# Mutating a minibinder against a DUF960 protein

The target is a DUF960 domain-containing protein from Peptostreptococcaceae.

Target sequence: MFTNERYLTREVADQVPISIQILMWDLVEKLEEKDYLQIFELTPKESGIVEIVHKQENPETTSKYKIKNTEIKNKMKLYIIDNGEYSTLMFSHEF

Starting binder: HRRLERNKVQVTRPPKDKRARKYDVYNVYVDVAENATIEELVKVAKDVAKKVLGKDYSVEEYFYIKKSKALYAVLSYGDDIIGVVVDHPL

Predicted complex (target, then binder):
């Protein structure tokens, strides 16, 4: 899973910094057991920190990361989804 | 010994701005000392860009994530943007 062609939506390209996109793809790649649906919650905190929560349901995993970033102004919920032909990084509302 | 993987990330629809970007990401698996400095990892990212693409890329942004044991870098040369992930696999 997640060894196929990688896409992102136009809205992700416009709103999510490339550095954070690179991190999200790598976090999925590093899981030993992968669900087809990978969930990311980005939360801006005070002092220019963004908290990133990476989840999947089966097997159930949750990991938290903090990075310095001032570009993310609002909470974002994103998915990386492998549909069997390709993988896509999208906002959850684009699913 | 280094191992290099290239991943291309593409937009599913053409963006309205023709300058909107696709980018390649290079995953570099290096055998570095466990105490390698962040500066040494950034140099690896620049060296890979120079070897593979023949250009002296500028480092736009980088950060290190302890949990993943990796440096994540965004490099540029003019309008060309790439990502480099430098893994410290031990």
């Amino acid at each position: 899973m997640f060894t196929n062609e990688r896409y992102l939506t136009r809205e992700v390209a416009d709103q999510v910094p490339i550095s954070i996109q690179i991190l999200m793809w790598d976090l999925v790649e590093k899981l030993e057991e992968k669900d087809y649906l990978q969930i990311f919650e980005l939360t801006p905190k005070e002092s220019g920190i963004v908290e990133i929560v990476h989840k999947q349901e089966n097997p159930e995993t949750t990991s938290k990361y903090k990075i310095k970033n001032t570009e993310i102004k609002n909470k974002m919920k994103l998915y990386i989804i492998d549909n069997g032909e390709y993988s896509t990084l999208m906002f959850s509302h684009e699913f | 010994h280094r191992r290099l993987e290239r991943n291309k990330v593409q937009v599913t629809r053409p963006p309205k701005d023709k300058r909107a970007r696709k980018y390649d990401v290079y995953n570099v698996y290096v055998d570095v000392a466990e105490n390698a400095t962040i500066e040494e990892l950034v140099k690896v990212a620049k060296d890979v860009a120079k070897k593979v693409l023949g250009k002296d890329y500028s480092v736009e942004e980088y950060f290190y994530i302890k949990k993943s044991k990796a440096l994540y870098a965004v490099l540029s040369y003019g309008d060309d943007i790439i990502g480099v992930v430098v893994d410290h696999p031990l």

All structures and outcomes here are computed, and no experiment confirms them.

## Step 1: Y23F/K67Y/S68W

Binder Y23, on strand 2, touches target L8 and I18 and hydrogen-bonds to Q21. In a binder loop, K67 meets target K64 and Y65, and S68 meets target K30.

Upon mutation, the complex is predicted to form far less readily. No reliable pose emerges, so the lost hydroxyl cannot be separated from the added loop bulk. The starting design remains the baseline, which changes only when a variant beats it.

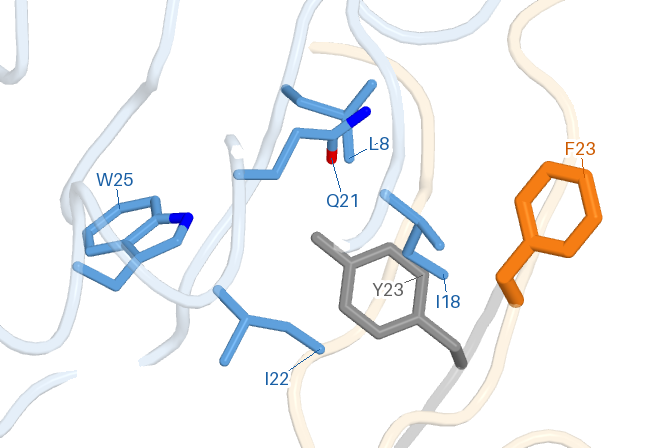
Y23F, with the old side chain gray, the new one orange, and target L8, I18, Q21, I22 and W25 blue. The close-ups each come from a single predicted structure, whose polar contacts are dashed; the text follows the consensus of the predictions, so the two can differ.

## Step 2: K16Q/N27R/A73P

Binder loop residue K16 rests on target R10. On the binder's strands, N27 grazes target D26 and E29, and A73 grazes target I22.

The predicted effect on binding, judged against the baseline, is a reduction. R27 gains salt bridges to target D26 and E29, but sits near positive K30, and Q16 loses its contact. Proline may also distort strand 4, where binder Y72 leaves target I22.

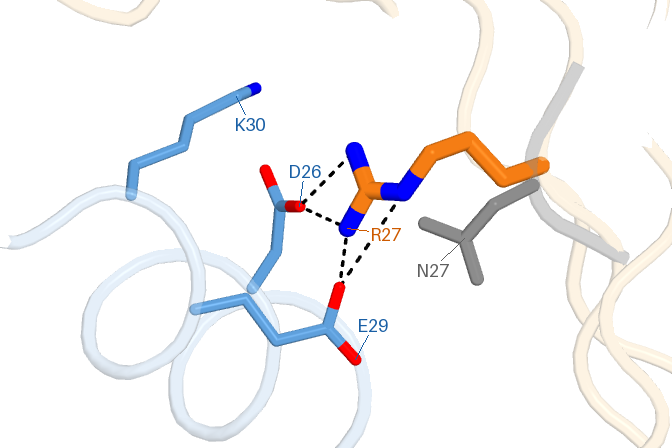
N27R with target D26, E29 and K30.

## Step 3: V11L/Y29F/G83E

Of these binder strand residues, V11 touches target L8, Y29 has no steady partner, and G83 brushes target I22.

Following the mutations, the modelled complex is far less stable. Its pose is too uncertain to reveal why.

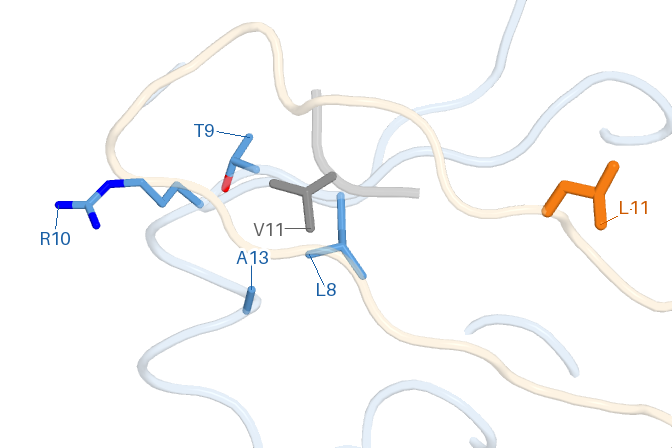
V11L laid onto the baseline pose, with target L8, T9, R10 and A13.

## Step 4: K8R/K67L/A73S

Binder K8 and A73 lightly touch target R6 and I22, respectively, while K67 hydrogen-bonds to the backbone of target K64.

With these changes, the complex is expected to form far less readily, and no clear pose appears. Leucine's side chain cannot make that hydrogen bond, which is one possible cause.

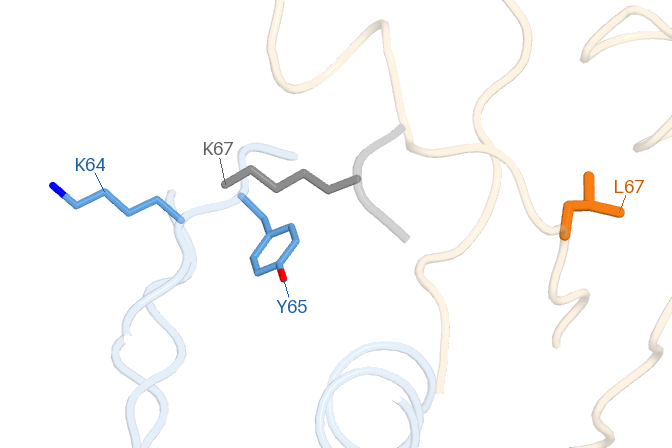
K67L laid onto the baseline pose, with target K64 and Y65.

## Step 5: P15Y/K16L/Y72W

Binder P15 and K16 lie by target R10. Binder Y72 covers I22 and L23 on a target helix and hydrogen-bonds to its D26.

The computed effect on binding is a large reduction, with no dependable placement of the binder. Tryptophan may be too bulky against the helix, though it is not tested alone.

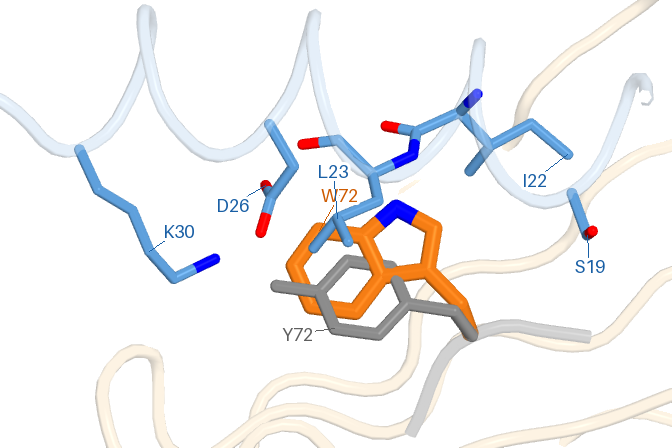
Y72W laid onto the baseline pose, with target I22, L23 and D26.

## Step 6: K8F/K16L/Y72I

Binder K8 grazes target R6, K16 meets target R10, and Y72 lies against the target helix.

Afterward, the modelled complex is about equally stable, so the baseline stays. F8 and L16 make no steady contacts, while I72 retains target I22 and L23. Hydrophobic contact at 72 may matter more than the hydrogen bond, although new packing by binder Y23 and I65 could be compensating.

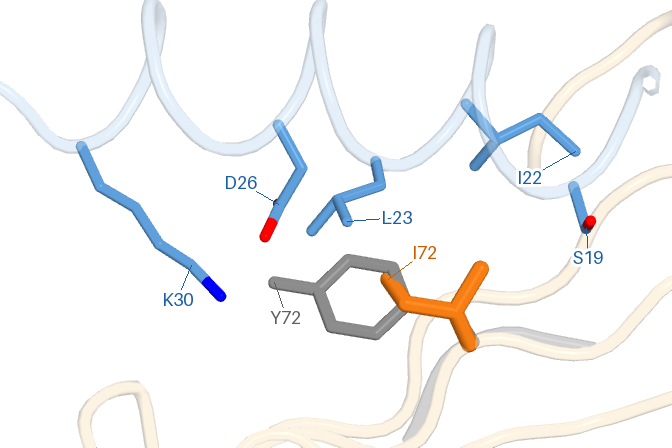
Y72I with target I22, L23 and D26.

## Step 7: K8E/Q10I/A70Q

Binder Q10, on strand 1, pairs its backbone with target R6 and L8 and touches Y7. Binder K8 skims target R6, and A70 skims target D26 and K30.

Upon mutation, the complex is predicted to form far less readily. With no trustworthy pose, contacts cannot explain the loss.

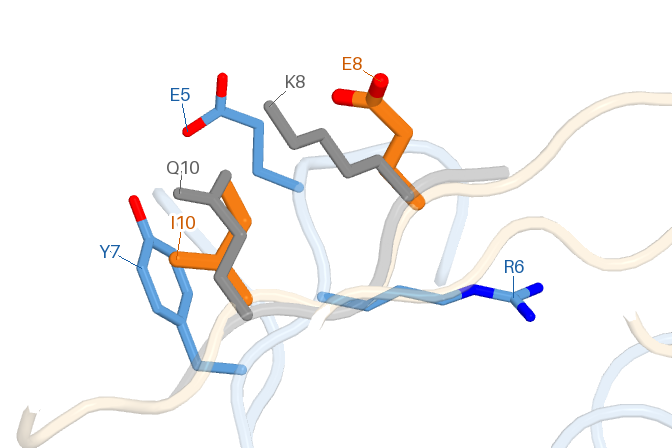
Q10I and K8E with target E5, R6 and Y7.

## Step 8: N7D/K67W/Y72Q

Binder N7 touches target R6, K67 lies on target Y65, and Y72 covers target I22 and L23.

Against the baseline, the expected effect is a large reduction in binding, and the pose is unresolved. Polar glutamine plausibly suits that hydrophobic patch less than tyrosine or isoleucine does, but the other mutations may contribute.

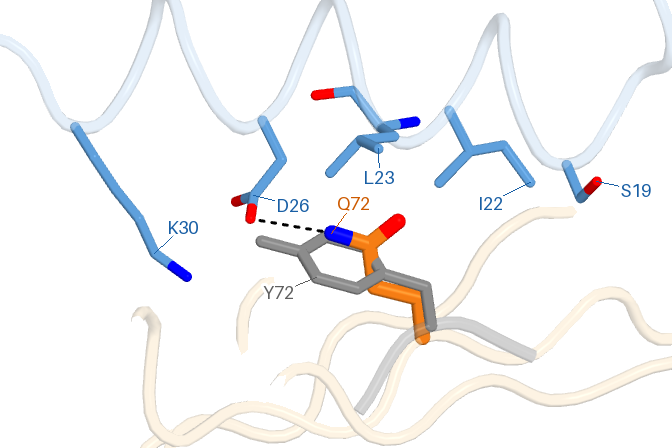
Y72Q with target I22, L23 and D26.

## Step 9: E5Q/K16G/I65V

Binder loop residue E5 sits near the like-charged target E29, K16 touches target R10, and I65, on strand 3, touches target Y65.

Following these changes, predicted stability is about the same, and none is kept. Q5 removes the charge conflict, V65 preserves the packing, and G16 loses its contact. Again, K16 seems dispensable.

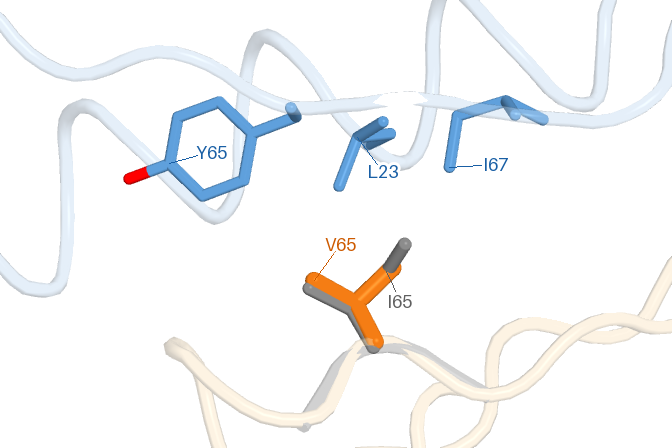
I65V with target L23, Y65 and I67.

## Step 10: Q10N/V11H/I65V

Binder Q10 and V11 lie along the target's R6–L8 strand, and binder I65 meets target Y65.

The mutant complex is computed to form about as readily, leaving the baseline unchanged. V65 keeps its contact, and H11 only brushes the target. N10 retains the backbone hydrogen bonds, presumably because they depend little on side-chain length.

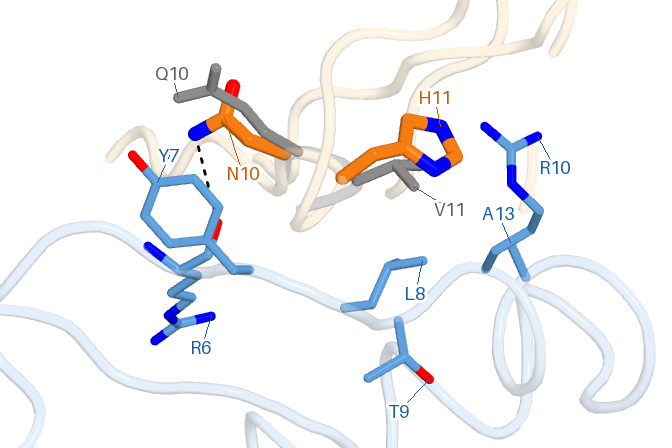
Q10N and V11H with target R6, Y7, L8 and A13.

## Step 11: P15K/E61I/K67Q

Binder E61, on strand 3, hydrogen-bonds to target S19 near target E71. Binder P15 grazes target R10, and K67 meets target K64 and Y65.

The predicted effect on binding is a large reduction, without a credible pose. Every variant replacing K67 has fared this way, suggesting that lysine matters, though other mutations always accompany its loss.

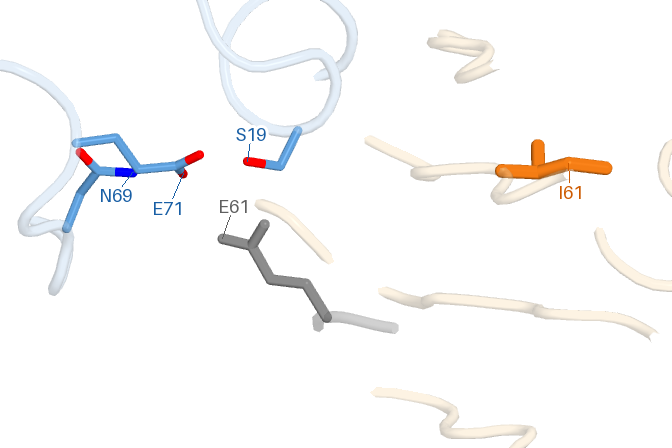
E61I laid onto the baseline pose, with target S19, N69 and E71.

## Step 12: P14I/A20R/R21I

Binder P14, on strand 1, and loop residues A20 and R21 have no steady target contacts.

Following the mutations, the modelled complex is more stable, and this becomes the baseline. The pose shifts: I14 and I21 both touch target L8, I21 also pairs with its backbone, and R20 lies on target Y7. Binder K8 now forms a salt bridge with target E29. Hydrophobic cover for L8 probably favors this arrangement, though no mutation is isolated.

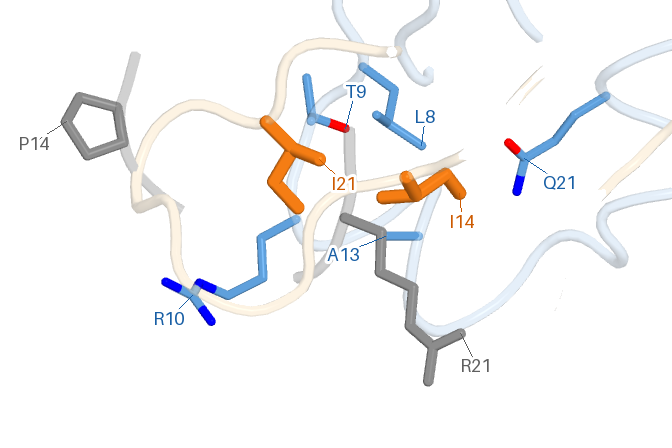
R21I and P14I with target L8, R10 and Q21, the old binder laid onto the new pose.

## Step 13: I14A/R20G/V25I

Binder I14 and R20 contact target L8 and Y7, while V25, on strand 2, grazes target R6.

Upon mutation, the complex is predicted to form far less readily. A14 and G20 lose those contacts, I25 meets target I22, and the pose shifts, recovering some of the starting contacts. The larger side chains at 14 and 20 likely help hold the baseline arrangement.

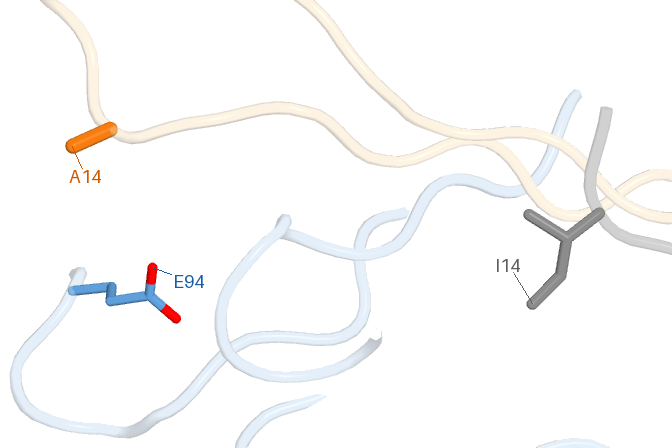
I14A with target E94, the old binder laid onto the new pose.

## Step 14: Y23D/F63I/A70V

In the baseline, binder Y23 pairs its backbone with target R6, lies against Y7, L8 and W25, and hydrogen-bonds to Q21 and W25. Binder F63 covers target S19, L23 and I67, and A70 skims target D26 and K30.

The computed effect on binding is a reduction. I63 keeps its partners and V70 stays peripheral, but D23 loses all steady contact and the pose moves. Losing the tyrosine is the likeliest cause.

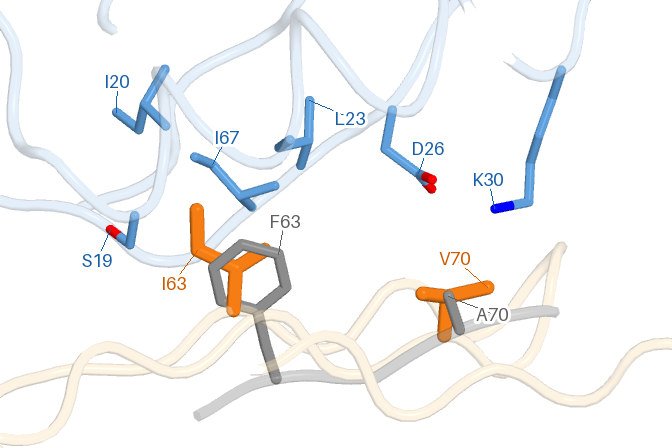
F63I and A70V with target S19, L23, D26 and I67.

## Step 15: K8R/T12I/P15N

On binder strand 1, K8 forms a salt bridge with target E29, T12 touches target I22, and P15 has no steady partner.

Following the mutations, the predicted complex is more stable, and all three join the baseline. R8 bridges both target D26 and E29 despite nearby K30, I12 keeps the I22 contact, and N15 stays free. Arginine's broad charged group and a better hydrophobic match at 12 may both help. K8R also appears in step 4, but with other companions and before the pose shift.

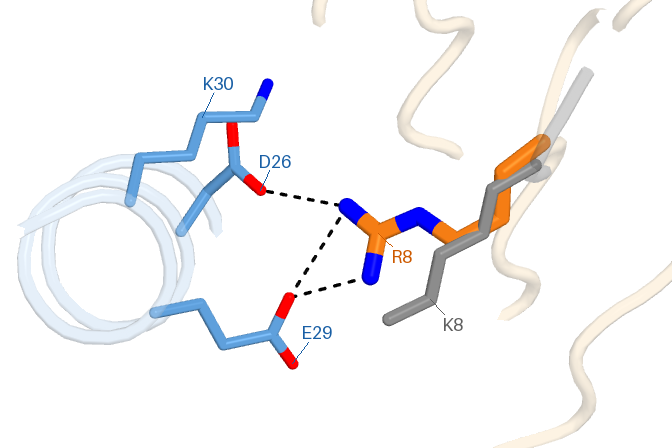
K8R with target D26, E29 and K30.

## Step 16: K22E/V25H/I81V

On binder strand 2, K22 lies on target Y7 and V25 grazes target R6. On strand 5, I81 grazes target I18.

Upon mutation, the complex is expected to form about as readily, so the baseline stands. H25 now rests on R6, and V81 remains marginal. E22 still touches Y7, suggesting that this contact needs no particular charge.

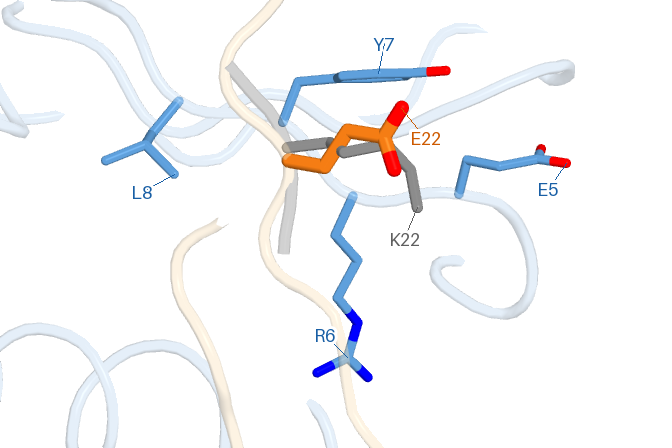
K22E with target E5, R6, Y7 and L8.

## The final design

The best design, from step 15, carries K8R/T12I/P14I/P15N/A20R/R21I and is predicted to bind far better than the start.

Final binder: HRRLERNRVQVIRINKDKRRIKYDVYNVYVDVAENATIEELVKVAKDVAKKVLGKDYSVEEYFYIKKSKALYAVLSYGDDIIGVVVDHPL

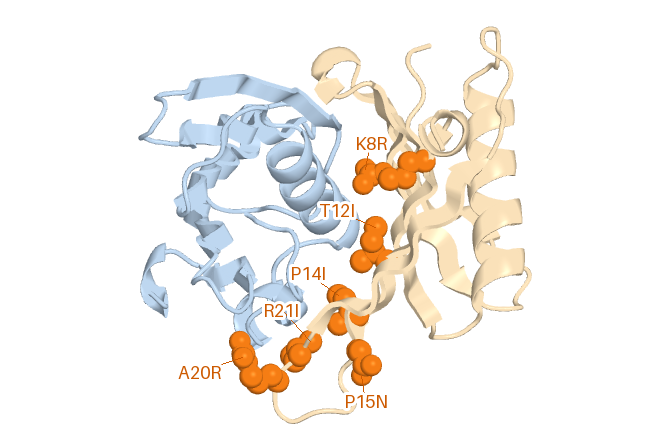
The final complex, with the target pale blue, the binder pale orange and the mutated side chains as orange spheres.

## What this target wants

Along the target's R6–L8 strand, the predictions favor backbone pairing from binder positions 21 and 23, hydrophobic side chains at 14 and 21, a long side chain at 20, and tyrosine at 23.

Against target I18, I22 and L23, they favor nonpolar surface from binder positions 12, 63, 72, 74 and 85. Target D26 and E29 suit arginine at binder position 8, although the salt bridges in step 2 show that pairing with them guarantees no gain.

The predictions disfavor variants that shrink binder residues 14 and 20, replace Y23 or K67, put tryptophan or glutamine at 72, or put proline at 73. Because mutations always come in groups, each of these preferences remains an inference.